Substitutions in a minibinder against an RNA 2',3'-cyclic phosphodiesterase

The target was the RNA 2',3'-cyclic phosphodiesterase from Oceanobacillus.

Target sequence: MSHYFIGIQVKPELAKQLSEWQINLKNQLPYKQWASRPDFHITLVFLGDVDEKLLHALQSKLSSATAAYSVFDIKRTALGTFGNQQQPRVLWMGIENNPILNQLQKQVVQICESIGYNREKRAYTSHITIAKKWANHDNFLTEKIWNDILDNTPDLDDIFKVDAIHLYKVHPASNPKYEIVQSFPLS

Starting binder sequence: DENEPTYYLARLKNGDYAAVMEKDGVKYELAELRPEEAANPEVFLPILNAAKDEDPDDFDILDDSELQ

A model of the two together, with the target as the first chain:
């Protein structure tokens, strides 16, 4: 059983900066899992288990779609969380709302639906996962800890270029976890 | 015919619990809970309810070999 998603790889400079920041974040936040530097990405569509005979159709449609897009910039914003607010499951870096990114994400969803994949019901929130799985019960994310982290945010690149999307294969027992199996350049 | 996810607690072989989201036959681990946390709805229900708004690619796949 092989799991796939379609996403944008975080550029090397921001990935390095995030990886260096994780060293300090680990001292304040008890997450069990911290994203490896090669694994930083922005998900467009999570596919889950994919029938491999449909991969060729998916790849062909993605190639055609991305050829119609020019390379564009996106802007990171700030740290956020998903899950229980006192012990959030996911720590992430946000991405500023971008109409081109939203349009591309919507089109990728439509392509996936055209080959039989269900889309998510939730509104799309673009983000870069930094850490996940809060370690147990006696530690809490307090307002004081959160404000200290935000006040000490390092100088991170704000803008990065989207010049391709990728089909990723997930290797749950590996580190890094994600293999780019095909890239689809923008123009 | 939509394939809606289901959410539940499952006992792990180590004696703790996983909060689980299951979709299309795949189990995703949302949290690990101590037995006292798994027995307390005030602890586990917020975790399950919050997961309904989370992106599935942020969940870890739970291997059936870890389940009791």
């Amino acid at each position: 059983m092989s799991h796939y998603f379609i996403g944008i790889q975080v550029k090397p400079e921001l990935a390095k900066q995030l990886s260096e920041w994780q060293i300090n974040l680990k001292n304040q936040l008890p997450y069990k899992q911290w994203a490896s530097r090669p694994d930083f990405h922005i998900t467009l569509v999570f596919l889950g288990d994919v029938d491999e005979k449909l991969l060729h159709a998916l790849q062909s449609k993605l190639s055609s779609a991305t050829a119609a897009y020019s390379v564009f910039d996106i802007k990171r914003t700030a740290l956020g969380t998903f899950g229980n607010q006192q012990q959030p499951r996911v720590l992430w870096m946000g991405i500023e709302n971008n109409p081109i990114l939203n349009q591309l994400q919507k089109q990728v969803v439509q392509i996936c639906e055209s080959i039989g994949y269900n889309r998510e019901k939730r509104a799309y929130t673009s983000h870069i996962t930094i850490a996940k799985k809060w370690a147990n019960h006696d530690n809490f994310l307090t307002e004081k800890i959160w404000n200290d982290i935000l006040d000490n945010t390092p100088d991170l690149d704000d803008i990065f270029k989207v010049d391709a999307i990728h089909l990723y294969k997930v290797h749950p027992a590996s580190n890094p976890k994600y293999e780019i199996v095909q890239s689809f350049p923008l123009s | 015919d939509e394939n809606e996810p289901t959410y539940y607690l499952a006992r792990l072989k180590n004696g703790d619990y996983a909060a689980v989201m299951e979709k299309d036959g795949v189990k995703y681990e949302l949290a690990e809970l101590r037995p006292e946390e798994a027995a307390n709805p005030e602890v586990f229900l917020p975790i399950l309810n919050a997961a309904k708004d989370e992106d599935p690619d942020d969940f870890d796949i739970l291997d059936d070999s870890e389940l009791q």

All structures and outcomes here were predicted by computation, not measured, and real binding may differ.

The first variant changed the binder's K to F at position 23, in the second strand, and D to S at loop position 55. The old residues' contacts were unknown because the starting binder could not be placed reliably. Predicted affinity rose, making this the parent sequence, the basis for further substitutions. F23 found no consistent partner and S55 only grazed target R89, so their contacts did not explain the gain.

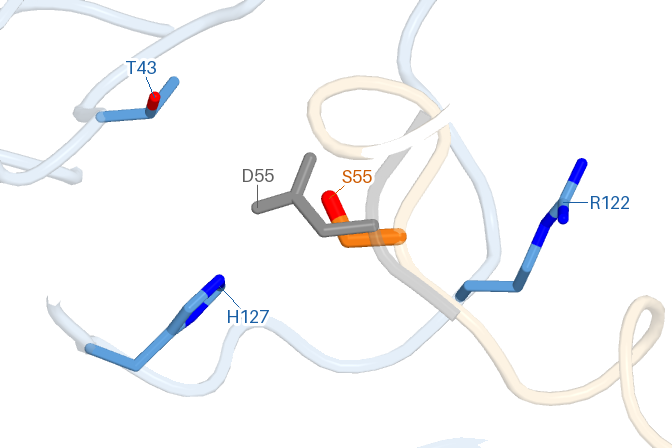
D to S at position 55, with the old side chain gray, the new one orange, and target T43, R122 and H127 blue. Each close-up shows one of several predicted models, with close polar atoms joined by dashes; the text follows the consensus of the predictions, so the two can differ.

Next came E to I at position 54 and P to L at position 56, in the same loop. E54 had contacted target F82 and G83 and formed a salt bridge with R89, while P56 had rested on target E120. This variant was predicted to bind better and was kept. I54 stayed against target F82, and L56 reached target F46, E120 and R122. Added hydrophobic packing may have outweighed the lost salt bridge.

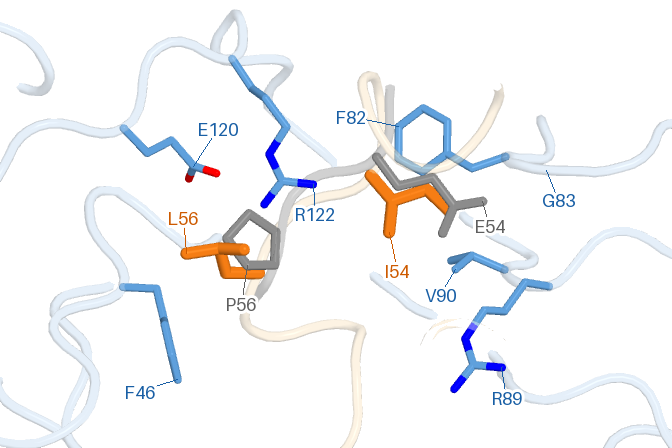
E to I at position 54 and P to L at position 56, near target F46, F82, R89 and E120.

E to R at position 37, in the first helix, was paired with D to W at loop position 53. E37 had hydrogen-bonded to target H137, and D53 had brushed target F82. Predicted affinity fell sharply, and the pair was dropped. No reliable binding arrangement remained to show which substitution was responsible.

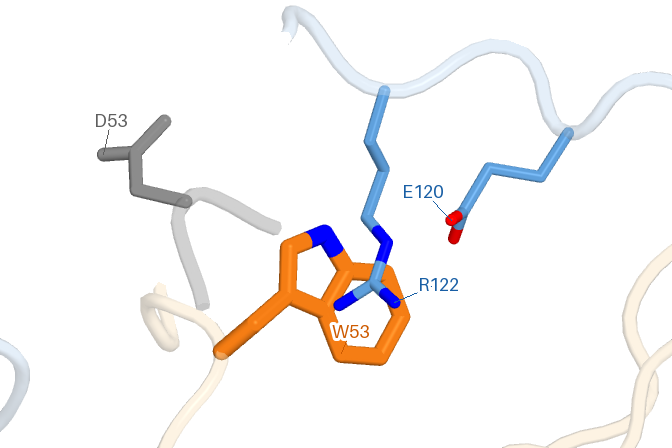
D to W at position 53, overlaid on the earlier pose beside target E120 and R122.

D to N at position 24 altered a loop residue that had hydrogen-bonded to target N118. Predicted affinity rose, and N24 joined the parent sequence. It kept that bond, added one to the backbone of target N118, and packed against target Y117 and N118. An amide can donate hydrogen bonds where a carboxylate only accepts them, which probably explained the benefit.

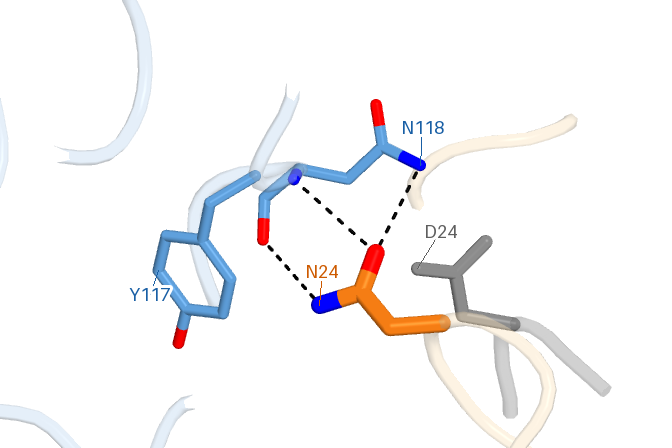
D to N at position 24, beside target Y117 and N118.

Three loop substitutions followed: N to G at position 3, D to L at position 57 and I to F at position 61. On the target, N3 had touched N118, D57 had hydrogen-bonded to H41 and T43, and I61 had lain against H3 and F46. The variant was predicted to bind worse and was discarded. G3 made only faint contacts, F61 kept the same partners, and L57 packed against target F5, H41 and F46. Covering polar groups without bonding to them may have made leucine costly.

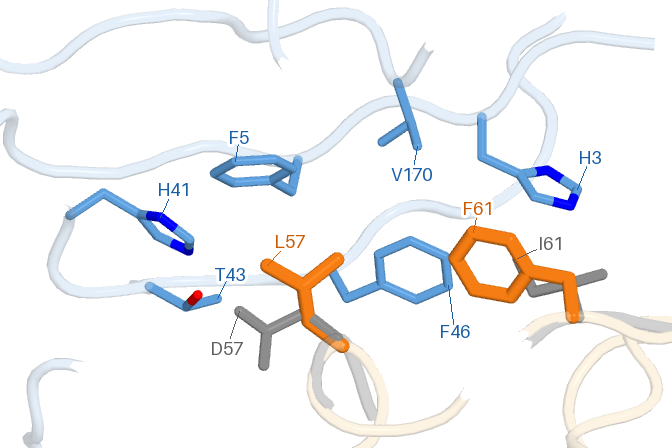
D to L at position 57 and I to F at position 61, among target H3, F5, H41, T43 and F46.

Another variant combined F to W at position 23, I to E at position 54 and D to G at loop position 60. By then F23 lay against target N118 and E120, and I54 against target F82, G83 and R89, while D60 bonded to target Q33 and K133. Predicted affinity dropped steeply, so the parent sequence stood. W23 spread over more of the target and E54 regained its salt bridge, but G60 lost the aspartate's bonds. That loss, along with a more polar position 54, could have outweighed the gains.

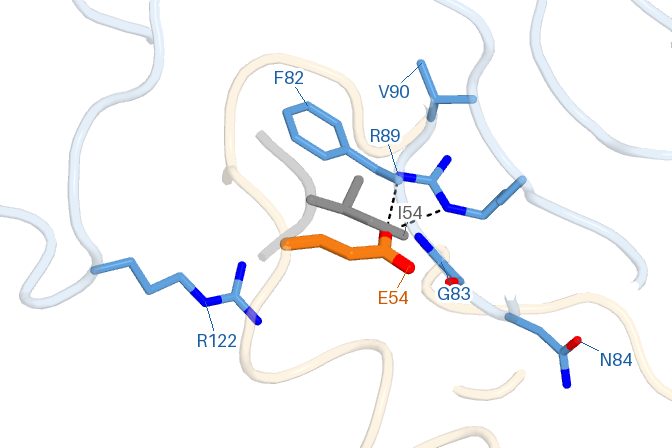
I to E at position 54, near target F82, G83, R89 and R122.

D to W at position 60 and I to N at position 61 replaced the residues that paired with target K133 and covered target H3 and F46, respectively. The result was predicted to bind worse and was set aside. W60 lay against target Q33 and K133 without bonding, and N61 hydrogen-bonded to target H3 but left F46. Giving up both a charge pair and a hydrophobic contact was the likely cost.

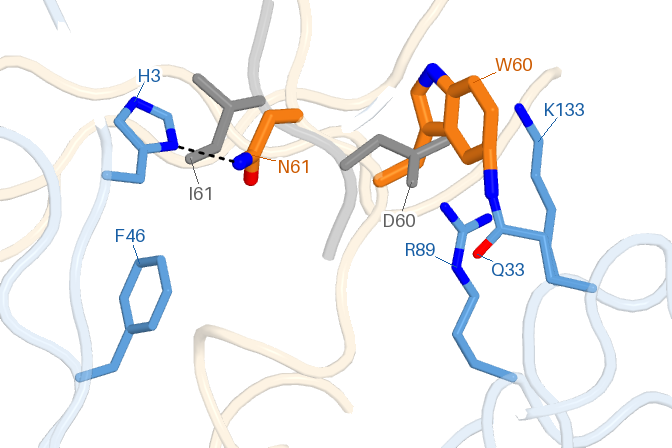
D to W at position 60 and I to N at position 61, with target H3, Q33, F46 and K133.

A to L at position 50, in the second helix, came with D to E at positions 53 and 58. A50 had touched target G83, D53 had skimmed target F82 and R122, and D58 had hydrogen-bonded to target H127 and T129. Predicted affinity fell, and none was retained. The new residues kept much the same partners, but binder F23 slipped off target N118 and binder I61 off target F46. The longer side chains may have nudged the binder out of place.

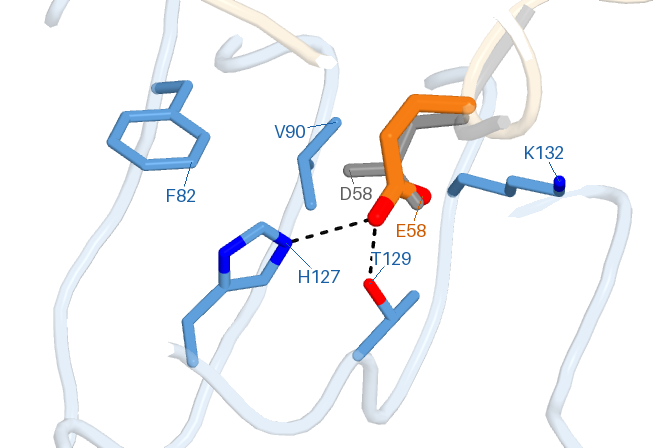
D to E at position 58, near target V90, H127, T129 and K132.

The next pair was M to I at position 21, in the second strand, and N to D at position 24. M21 had leaned on target R122, and N24 on target Y117 and N118. This variant was predicted to bind worse and was rejected. The binder shifted, with I21 still on target R122 but D24 reduced to hydrogen bonding with target N118. This again suggested that the amide mattered.

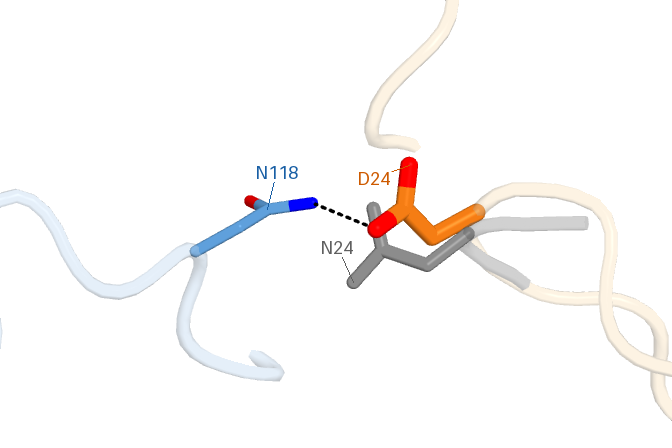
N to D at position 24 beside target N118, with the old binder overlaid on the new pose.

N to S at position 3 and D to G at position 57 replaced side chains that had contacted target N118 and target H41, T43 and F46, respectively. Predicted affinity rose, and both were carried forward. Each new residue made only light contact, although the backbone of binder E2 gained a hydrogen bond to target N118. The contacts explained little; glycine may have eased the loop's turn or avoided burying a charge.

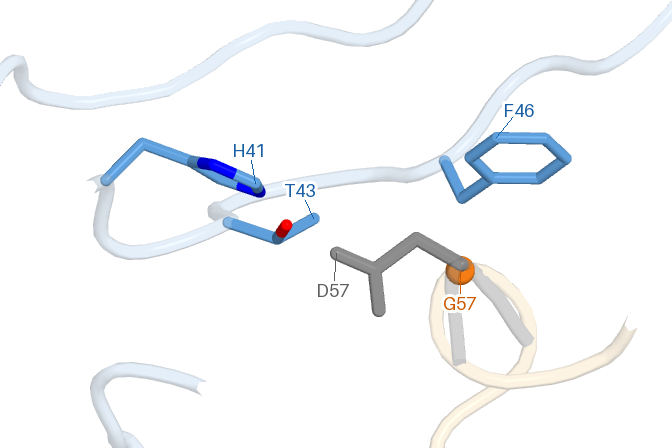
D to G at position 57, near target H41, T43 and F46.

L to P at position 30, in the third strand, was tried with L to W at position 56 and F to E at position 59. The L30 backbone had hydrogen-bonded to target R89, F59 had rested on that arginine, and L56 had covered target F46 and E120. The variant was predicted to bind far worse and was abandoned. It could not be placed reliably, leaving the cause uncertain, though proline often disrupts strands and tryptophan may have been too bulky.

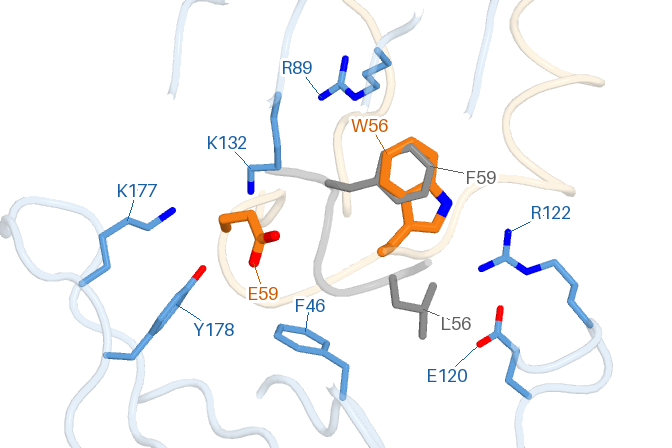
L to W at position 56 and F to E at position 59, overlaid on the earlier pose near target F46, R89 and E120.

V to I at position 43 and P to K at position 46, second-helix sites without lasting target contact, accompanied F to L at position 59, which had lain against target R89. Predicted affinity rose, giving a new parent sequence. I43 and K46 still had no regular partners and L59 only brushed the arginine, but binder D53 now engaged target F82 and G83. The benefit may have been indirect, perhaps from removing a helical proline.

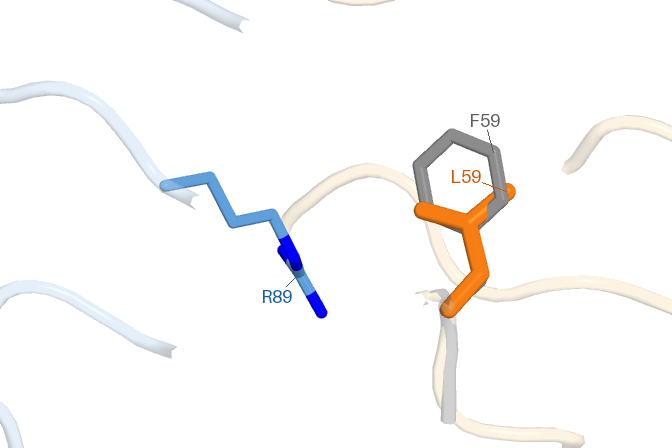
F to L at position 59, beside target R89.

L to W at position 30 and L to F at position 59 both lay by target R89, which L30 had held through its backbone and L59 had grazed. A large fall in predicted affinity ruled the pair out. W30 lost the backbone bond, F59 made only glancing contacts, and binder D58 came off target K132. The added bulk plausibly disturbed the fit.

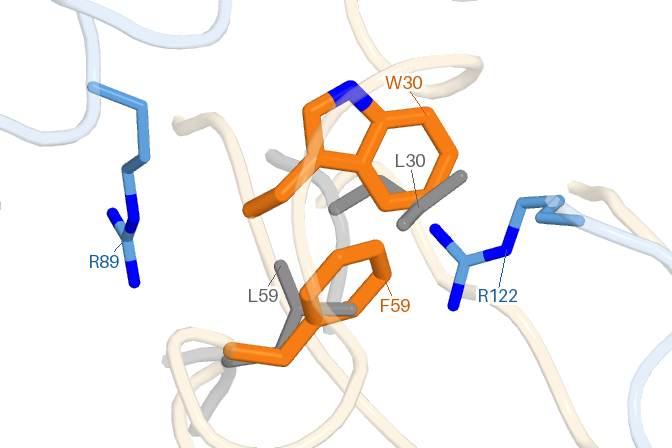
L to W at position 30 and L to F at position 59, near target R89 and R122.

S to Y at position 55 and G to E at position 57 enlarged two loop residues. S55 had lightly touched target F82, R122 and H127, and G57 target F46 and K132. The variant was predicted to bind much worse and was not kept. Y55 packed broadly and hydrogen-bonded to target A123 and T125, but E57 sat near the likewise negative target E120. Repulsion or crowding probably outweighed the extra contacts.

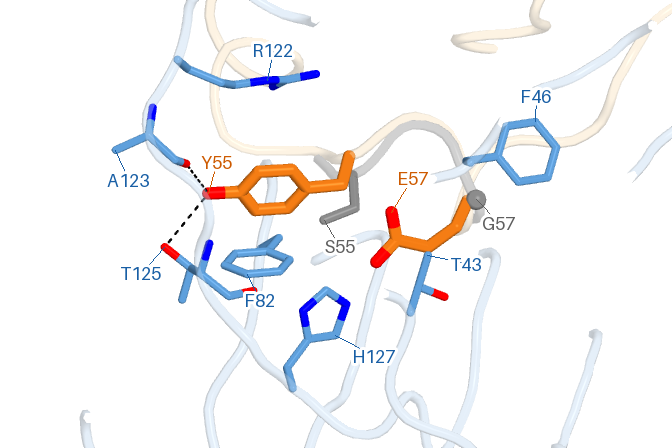
S to Y at position 55 and G to E at position 57, among target F46, F82, R122, T125 and H127.

F to W at position 23 was then combined with L to I at position 59. F23 had spanned target N118, R119 and E120, while L59 had just reached target R89. Predicted affinity fell, leaving the parent sequence unchanged. W23 lost target R119, I59 had no consistent partner, and binder N24 lost its hold on target Y117 and the N118 backbone. The larger ring may have fitted this target loop less well.

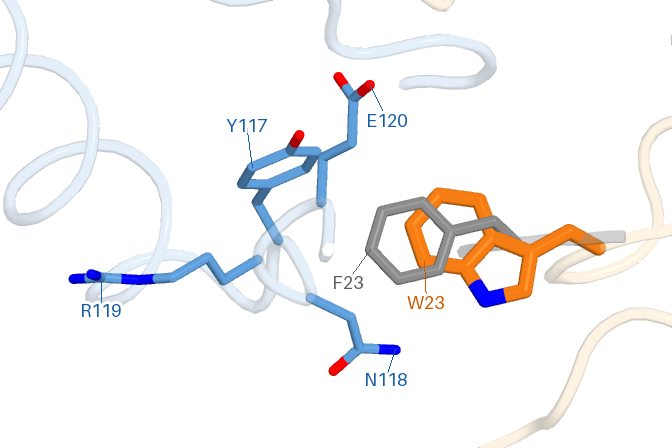
F to W at position 23, beside target Y117, N118, R119 and E120.

F to K at position 23 and I to E at position 54 restored two starting residues. F23 had lain along target N118 to E120, and I54 against target F82, G83 and R89. Predicted affinity fell a long way, and neither was kept. The binder shifted, K23 lost contact, and E54 held only target R89. The two hydrophobic residues seemed to have helped seat the binder, though their shares could not be separated.

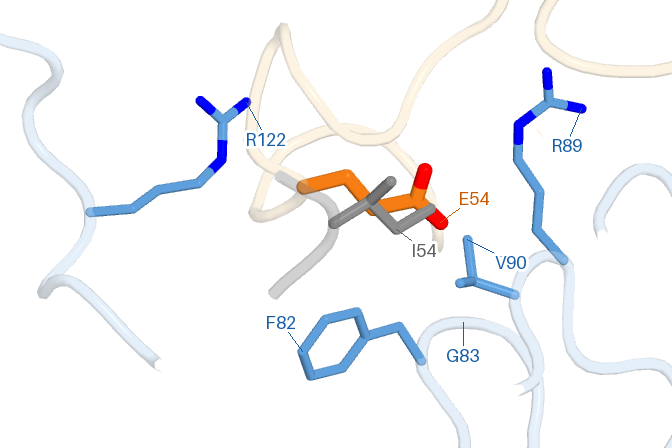
I to E at position 54, with target F82, G83, R89 and R122.

V to T at position 26, in the third strand, came with A to D at position 50. V26 had skimmed target G48 and D49, and A50 had rested on target N84. This variant was predicted to bind better and became the parent sequence. T26 packed against target G48 and hydrogen-bonded to the D49 backbone, while D50 hydrogen-bonded to target N84. Both apparently reached polar partners with little added bulk.

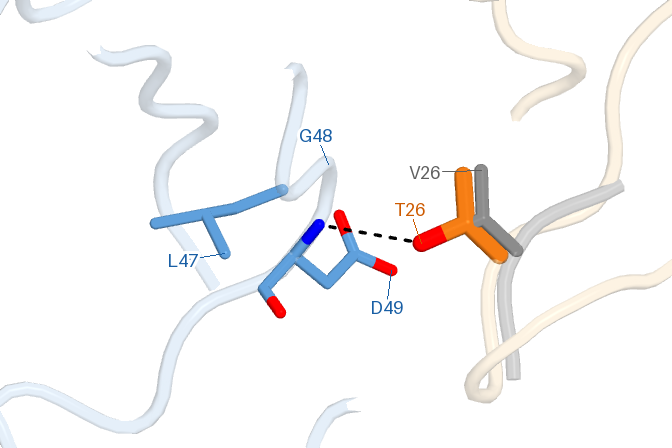
V to T at position 26, beside target L47, G48 and D49.

F to W at position 23 and G to K at position 25 flanked binder N24. F23 had contacted target N118 and E120, and G25 had brushed target D49. Predicted affinity fell sharply, and the pair was discarded. W23 added target R119, but K25 found no stable partner, the binder moved, and N24 lost target Y117 and its bond to the N118 backbone. A larger ring and the loss of a flexible glycine may have distorted this turn.

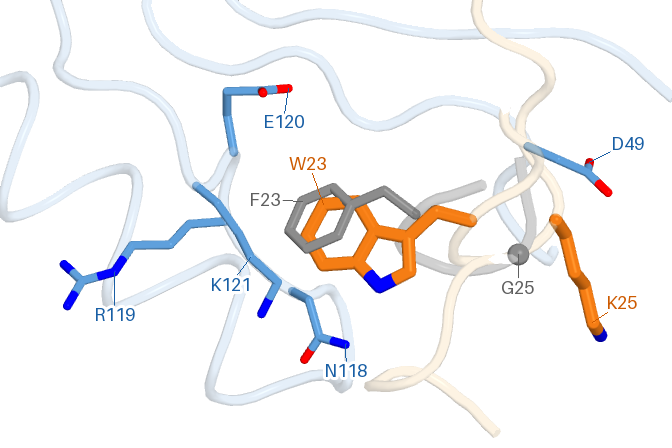
F to W at position 23 and G to K at position 25, near target D49, N118, R119 and E120.

The best design overall was the variant that introduced T26 and D50. It was predicted to bind far better than the starting binder, with a confidently modelled interface, and also carried S3, F23, N24, I43, K46, I54, S55, L56, G57 and L59.

Final binder sequence: DESEPTYYLARLKNGDYAAVMEFNGTKYELAELRPEEAANPEIFLKILNDAKDISLGDLDILDDSELQ

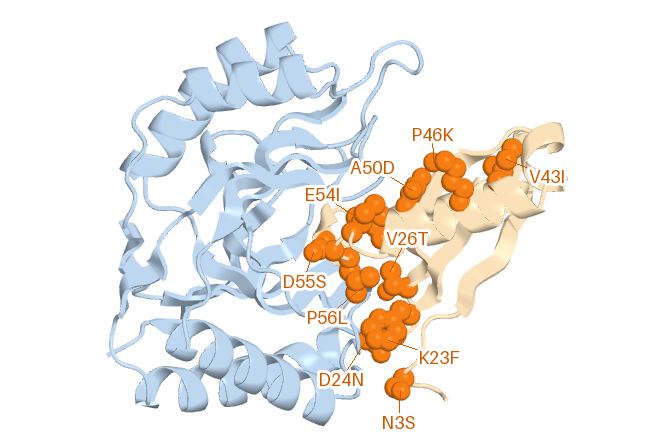
The final complex, with the target pale blue, the binder pale orange, and side chains that differ from the start as orange spheres.

The predictions favored a binder loop that mixed aliphatic side chains with short acidic ones. Binder I54 lay against target F82, binder L56 and I61 covered target F46, binder D58 hydrogen-bonded to target H127 and T129, and binder D60 paired with target K133. At a second patch, target Y117 to E120, they favored phenylalanine at binder position 23 and asparagine at 24, the only substitution tested alone. Small polar residues at binder positions 26, 50 and 53 added hydrogen bonds to target D49, N84 and G83, respectively.

The predictions disfavored variants with tryptophan at binder position 23, proline or tryptophan at 30, bulkier residues at 55 and 57, a return to glutamate at 54, or the loss of D60 or I61. Each of these came with other substitutions, so none was a proven cause. Overall, compact side chains matched to their neighbors tended to fare better in the predictions than large ones, even when the large ones touched more of the target.